# Mutating a nanobody against a Phenylobacterium repeat protein

The target is a homing endonuclease associated repeat-containing protein from Phenylobacterium.

Target sequence: MTDRPRHRTATDDELLEDLRRLLDEHGKLTMSLIEASPITRSPNTYVRRFGSLTAAYARIGYKMSERQCAAAARFRRPQRNG

Starting nanobody, numbered sequentially along the chain: QVQLQESGGGLVQAGGSLRLSCAASGTDLSLHDVGWYRQAPGKERELVAGITTRSYATYADSVKSRFTISRDNAKNTVYLQMNSLKPEDTAVYYCAALRVVNGINLYWGQGTQVTVSS

Predicted complex (target, then binder):
């Protein structure tokens, strides 16, 4: 996360509009694309503000493909913590 | 061979203006999302502004209303107009061009120094 002045903070609507524009530009969203993008904030920003990338996607009406969902489910499996 | 070349940096007094250019060769910049990034000594590189192929522009909060990103596809060039410059804008400014073709293709320029004196 880059250090920024705190007197002007992007609103949820501004963050989601940036994400929508990135989606419109490329037709799909991935974590790697959001990370590389000069259009959006980092993936961590969206996770912090919306709880998860999937939650941010829901706000803009984006549904991951079946392949994306299968890949995401594989990496969501929790580690065994006592 | 893709090359991005930044120009337009220099020394300017606080309150002044500069216009940076990012000219591309070996590729068609109109097919890329383009961003301006900056890195000050001892700090991480940060995104300053970005523009899509359809000219949707975004800005970091710290530069909003003072900086304007634009593209001129006929000149294969993206600009950053920087007004009301402050000493904290002092950094090396880099452009980067993003195209998604069989994965993410991201190209970087070599950077141009902007120094804002008080």
């Amino acid at each position: 996360m880059t250090d920024r002045p705190r007197h002007r903070t992007a609103t949820d609507d501004e963050l989601l509009e940036d994400l929508r524009r990135l989606l419109d530009e490329h037709g799909k969203l991935t974590m790697s694309l959001i990370e590389a993008s000069p259009i959006t904030r980092s993936p961590n920003t969206y996770v912090r503000r919306f709880g998860s990338l999937t939650a941010a996607y829901a706000r803009i009406g984006y549904k991951m493909s079946e392949r994306q969902c299968a890949a995401a489910a594989r990496f969501r499996r929790p580690q065994r913590n006592g | 061979q893709v090359q991005l070349q930044e120009s337009g940096g220099g020394l300017v007094q606080a309150g002044g203006s500069l216009r940076l250019s990012c000219a591309a060769s070996g590729t068609d910049l109109s097919l890329h999302d383009v961003g301006w990034y900056r890195q000050a000594p001892g700090k991480e590189r940060e995104l300053v502004a970005g523009i899509t192929t359809r000219s949707y522009a975004t800005y970091a909060d710290s530069v909003k209303s003072r900086f304007t990103i634009s593209r001129d596809n006929a000149k294969n060039t993206v600009y950053l107009q920087m007004n009301s410059l402050k000493p904290e804008d002092t950094a090396v400014y880099y452009c980067a061009a993003l195209r998604v073709v069989n994965g993410i293709n991201l190209y970087w320029g070599q950077g141009t120094q902007v120094t804002v004196s008080s």

All structures and binding changes here are computed predictions, not laboratory measurements.

## Design 1

Q: The starting nanobody is the first baseline. What does G50→F + Y56→E, both in CDR2, do to it?

A: Predicted affinity decreases sharply, and the model cannot place the binder reliably. Binder G50 lies at the edge of target P38 and I39, where a ring may not fit. Binder Y56 rests against target E17, D18, R21 and I39 and hydrogen-bonds to D18. Glutamate would replace that aromatic surface with a negative charge near two acids.

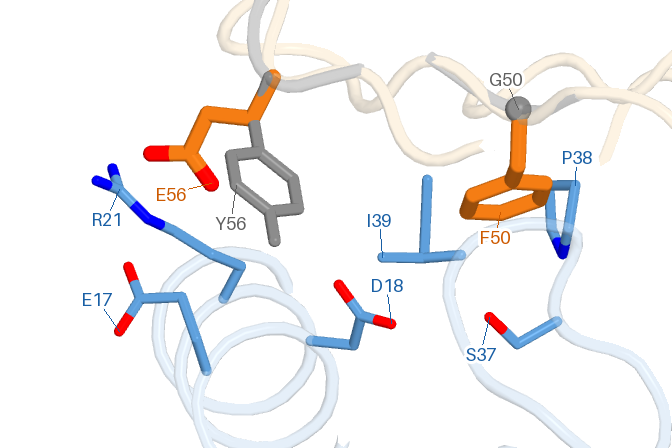
G50→F + Y56→E overlaid on the baseline pose near target D18, R21 and P38, with old side chains gray, new ones orange and target residues blue. Throughout, dashed lines are the polar contacts of just the one model drawn; the text follows the consensus of the predictions, so the two can differ.

## Design 2

Q: How does D33→N + G50→Q, spanning CDR1 and CDR2, compare with the baseline?

A: It scores far below, with no dependable binding mode. Binder D33 hydrogen-bonds to target H26 and contacts E25, P38 and I39. Asparagine might ease repulsion from target E25, but it also changes the hydrogen-bonding options, while glutamine may crowd binder position 50.

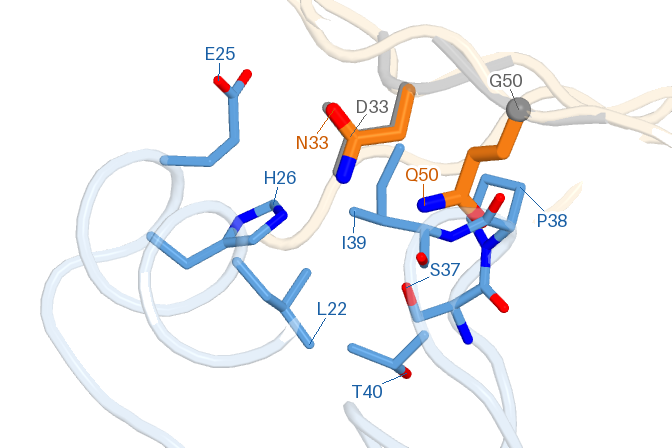
D33→N + G50→Q on the baseline pose, with target E25, H26, P38 and I39.

## Design 3

Q: What follows when G35→S + G50→P replaces glycines in CDR1 and CDR2?

A: The predicted loss is large, and the binder's placement becomes uncertain. Both glycines just brush target P38. Serine adds volume and proline restricts the backbone, so either could distort the surface that receives it.

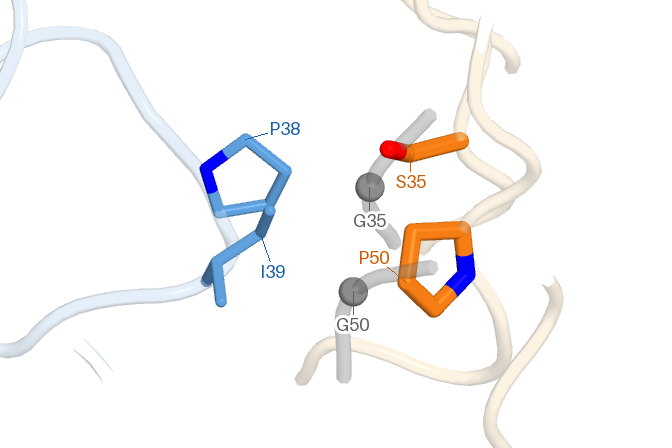
G35→S + G50→P beside target P38 and I39.

## Design 4

Q: What is the effect of D33→N + I104→V, in CDR1 and CDR3?

A: The pair is predicted to weaken binding greatly, leaving no trustworthy complex. Binder I104 lies against target S32 and L33, which the shorter valine may reach less well. Asparagine could also alter the bond from binder position 33 to target H26, and the two effects cannot be separated.

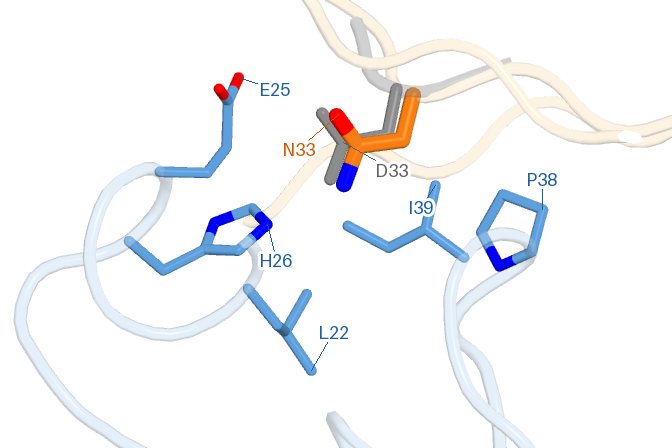
D33→N with target E25, H26 and P38.

## Design 5

Q: How does the binder respond to Y56→R + L98→I, in CDR2 and CDR3?

A: Predicted affinity decreases steeply, and no clear arrangement emerges. Arginine could complement target E17 and D18, but it lacks tyrosine's ring and would also approach target R21. Binder L98 leans on target P38, a fit that isoleucine's branching near the backbone may disturb.

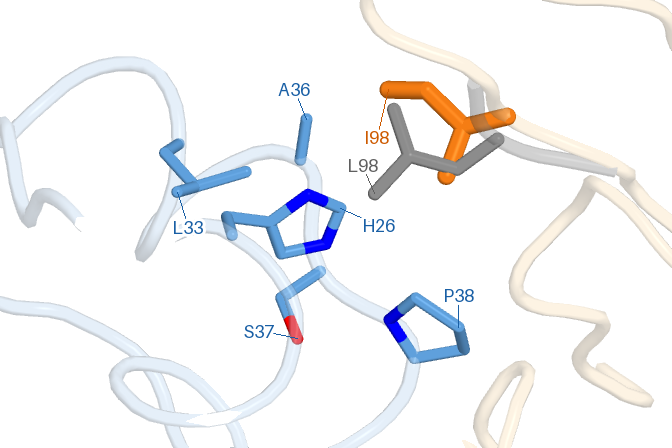
L98→I on the baseline pose, near target L33, A36 and P38.

## Design 6

Q: Where does G35→N + G50→W stand relative to the baseline?

A: It scores far below. The model finds no convincing way to seat the binder. Tryptophan puts the largest side chain where there was none, and both mutations plausibly take up room needed for target P38.

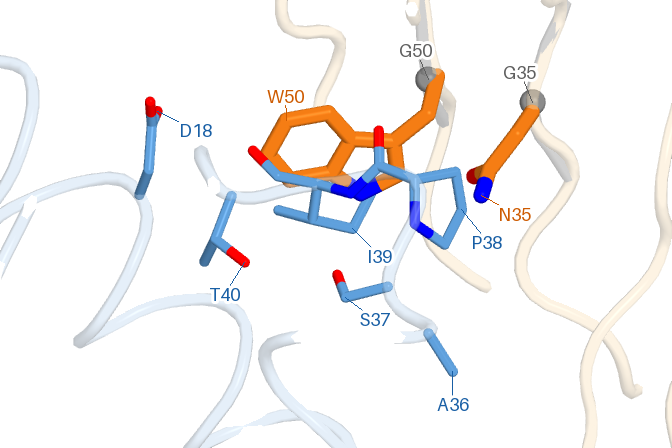
G35→N + G50→W on the baseline pose, around target P38 and I39.

## Design 7

Q: What happens when V34→E + Y56→E adds glutamates to CDR1 and CDR2?

A: This is predicted to destabilize the complex severely, leaving its geometry unresolved. Binder V34 only grazes target P38. Its position usually points into a nanobody's core, so a charge may disrupt the fold. Binder E56 again gives up the ring beside target E17 and D18.

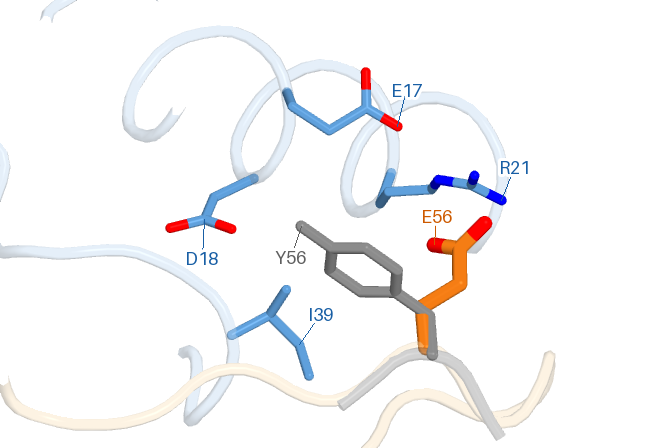
Y56→E on the baseline pose, with target E17, D18, R21 and I39.

## Design 8

Q: How does Y56→N + V100→D, in CDR2 and CDR3, fare?

A: It brings a large predicted loss, and the binder docks differently. Binder N56 hydrogen-bonds to target E35, in place of tyrosine's contacts around D18. Binder V100 sits against target H26 in the baseline, whereas D100 forms a salt bridge with target K28. New polar contacts need not make up for the arrangement they replace.

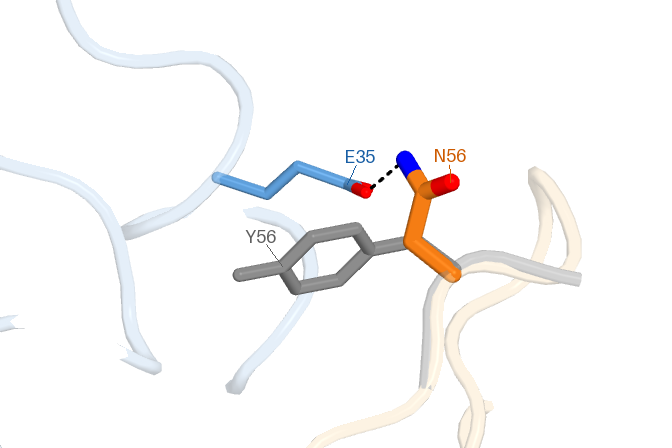
Y56→N and target E35, with the old binder laid onto the new pose.

## Design 9

Q: What comes of D33→H + G35→S, both in CDR1?

A: Predicted affinity decreases greatly, without a reliable structure to inspect. Histidine is bulkier than aspartate and may not keep the hydrogen bond to target H26. Serine may intrude on the space beside target P38.

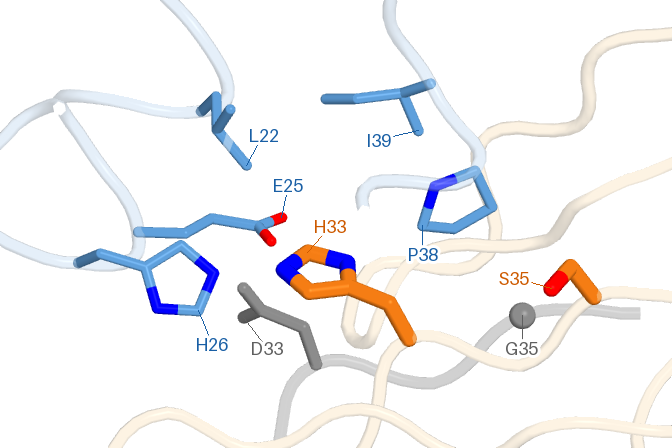
D33→H + G35→S near target E25, H26 and P38.

## Design 10

Q: What is the effect of I51→V + L106→T, in CDR2 and CDR3?

A: Predicted affinity increases, and both mutations are carried forward as the new baseline. Binder V51 only skims target I39, as isoleucine does. The faint contact between binder L106 and target A36 disappears, and threonine finds no consistent partner. These contacts do not explain the gain, and neither mutation can be credited alone.

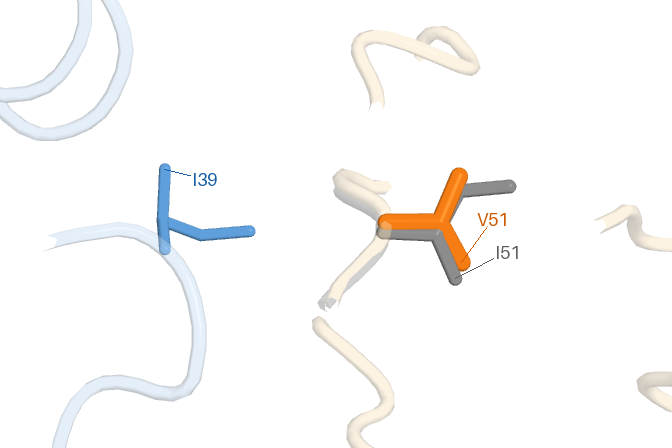
I51→V beside target I39.

## Design 11

Q: How does G35→N + G50→Y compare with this baseline?

A: It scores far below, and the binder has no well-defined position. As with phenylalanine and tryptophan, a ring at binder position 50 probably obstructs target P38 and I39, though binder N35 could also contribute.

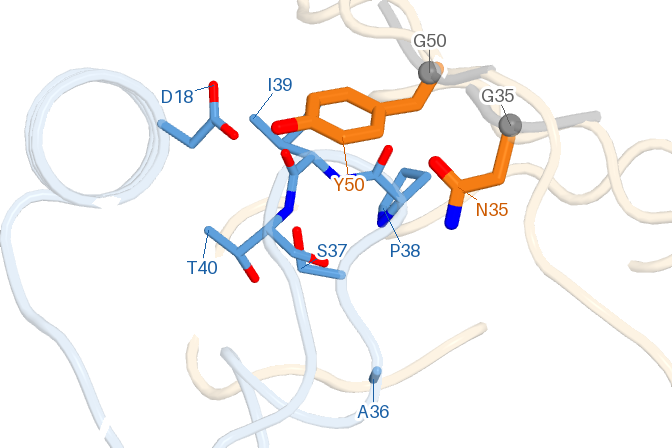
G35→N + G50→Y on the baseline pose, around target P38 and I39.

## Design 12

Q: What does Y56→E + T58→M do within CDR2?

A: The pair is predicted to weaken binding sharply, with no credible docking. Binder T58 contacts target I39 and hydrogen-bonds to the backbone of target P38 and I39. Methionine has no hydroxyl to offer, and the tyrosine ring goes too, so two neighboring attachment points are probably compromised.

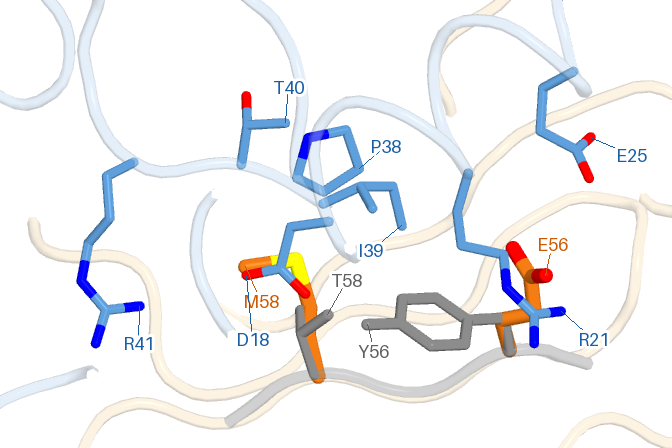
Y56→E + T58→M on the baseline pose, with target D18, R21, P38 and I39.

## Design 13

Q: How does D33→S + Y59→W, in CDR1 and CDR2, fare?

A: It gives a predicted loss, though a less severe one. Binder S33 keeps contact with target P38 and removes the like charge near E25, but loses the hydrogen bond to H26. Binder Y59 lightly touches target R41, while tryptophan makes no stable contact. Binder T58 also loses its bond to the target I39 backbone. The missing bonds may outweigh any relief from repulsion.

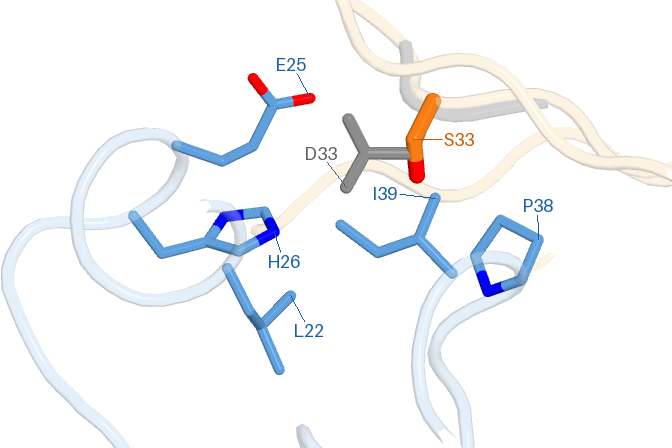
D33→S with target E25, H26 and P38.

## Design 14

Q: What happens with D33→Y + G35→R in CDR1?

A: The mutations are predicted to destabilize the complex greatly, and the new contacts cannot be read reliably. Two large side chains replace small residues next to target P38. Crowding is a likely cause, perhaps along with loss of the bond to target H26.

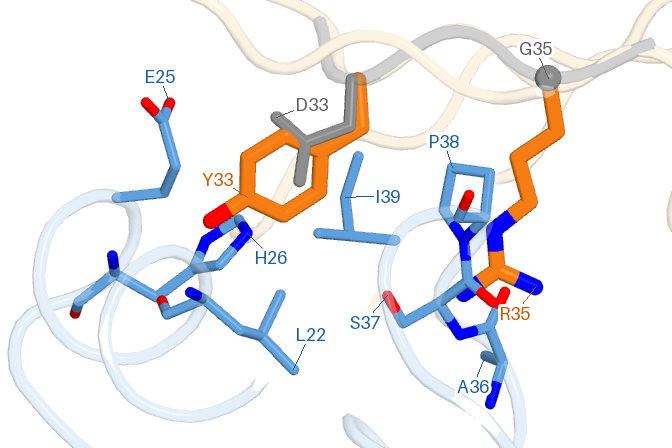
D33→Y + G35→R on the baseline pose, near target H26, A36 and P38.

## Design 15

Q: Where does D33→N + L98→H stand against the baseline?

A: It scores far below, with the binding mode in doubt. In this baseline, binder L98 nestles against target A36 and P38, a nonpolar patch that may suit histidine poorly. Removing the charge at binder position 33 again fails to rescue a pair.

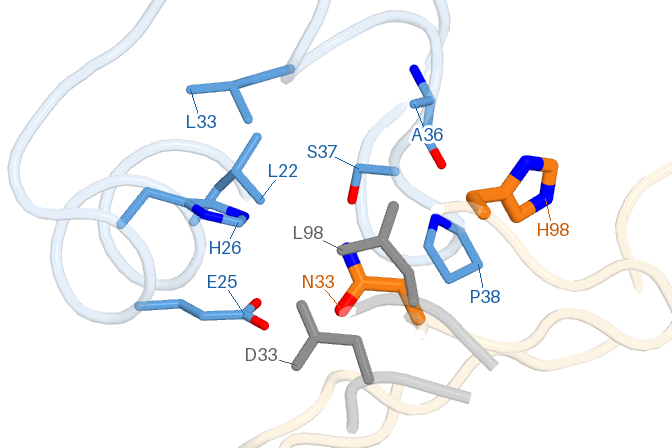
D33→N + L98→H beside target E25, H26, A36 and P38.

## Design 16

Q: What follows when G35→L + R54→L puts leucines in CDR1 and CDR2?

A: A large predicted loss follows, and the model settles on no reliable orientation. Binder R54 has only marginal contact with target E25, but its positive charge may help near this acidic stretch. Binder L35 may be too big to sit beside target P38.

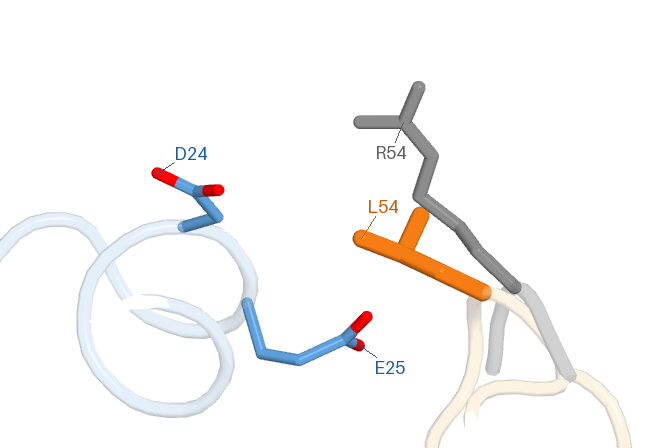
R54→L on the baseline pose, with target D24 and E25.

## Design 17

Q: How does the binder respond to Y56→D + L98→Q?

A: Predicted affinity decreases steeply, and the interface is poorly defined. Aspartate would put a short acid near target E17 and D18, and glutamine a polar amide against target A36 and P38. Either mismatch could be responsible.

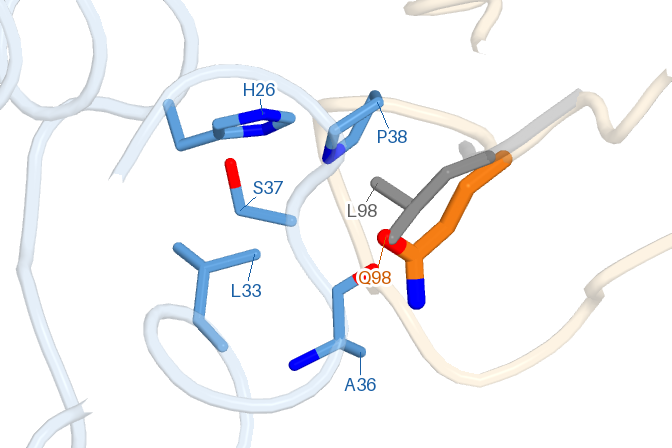
L98→Q on the baseline pose, near target L33, A36 and P38.

## Design 18

Q: What comes of T52→S + L98→M, in CDR2 and CDR3?

A: The pair is predicted to strengthen binding and becomes the baseline. Binder S52 stays against target I39 but gives up threonine's contact and hydrogen bond with E25. Binder M98 keeps target P38 and trades A36 for L33, while binder I104 picks up target A36. Elsewhere, binder T53 loses its backbone hydrogen bond to target E25, binder Y56 its contact with target I39, and binder T58 its bond to the I39 backbone. A better nonpolar fit around the flexible methionine may offset these losses, but neither mutation is tested alone.

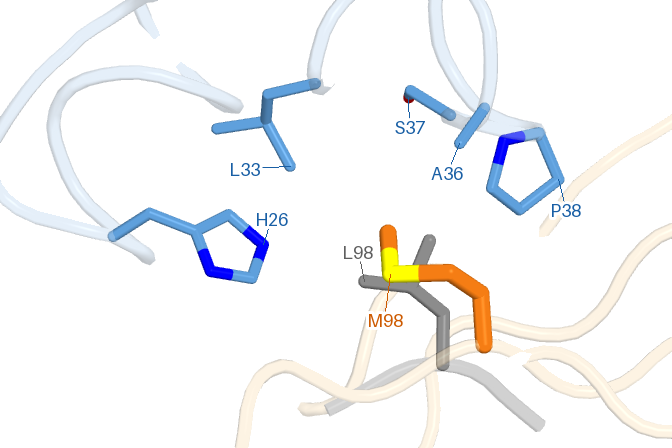
L98→M with target L33, A36 and P38.

## What this target wants from a binder

The best design carries I51→V + T52→S + L98→M + L106→T. It scores above the starting nanobody and has a confidently predicted interface.

Final sequence: QVQLQESGGGLVQAGGSLRLSCAASGTDLSLHDVGWYRQAPGKERELVAGVSTRSYATYADSVKSRFTISRDNAKNTVYLQMNSLKPEDTAVYYCAAMRVVNGINTYWGQGTQVTVSS

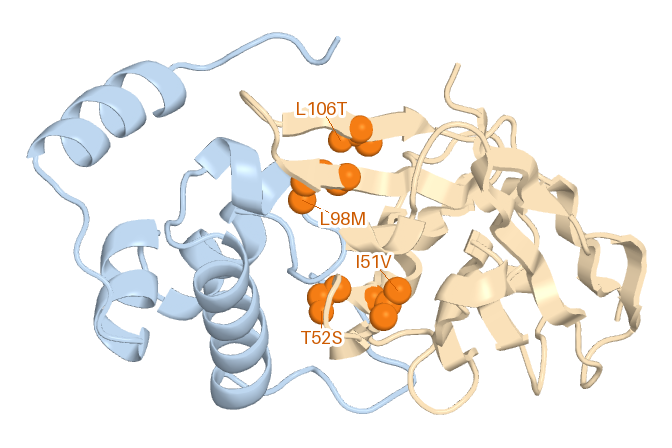
The final complex, with the target pale blue, the binder pale orange and side chains that differ from the start as orange spheres.

The predictions favor a close, largely nonpolar fit around target P38 and I39. Binder L47 and M98 meet the proline, binder S52 and T58 meet the isoleucine, and binder I104 covers target S32, L33 and A36. Leucine or methionine suits binder position 98, and glycines at 35 and 50 appear to leave necessary room.

Around this center, the favored binder keeps the ring of Y56 against target E17, D18 and R21, and a nonpolar V100 against target H26. Hydrogen bonds join binder D33 to target H26, binder T53 to target E25, and binder T58 to the target P38 backbone. The unmutated framework adds salt bridges from binder D61 to target R41 and from binder K64 to target E14.

Because mutations come in pairs, rules for single positions remain inferences. Still, every design that replaces binder D33, G35, G50 or Y56 shows a predicted loss. The predictions favor keeping those four, avoiding added bulk or polar groups beside target P38, and making modest changes around them.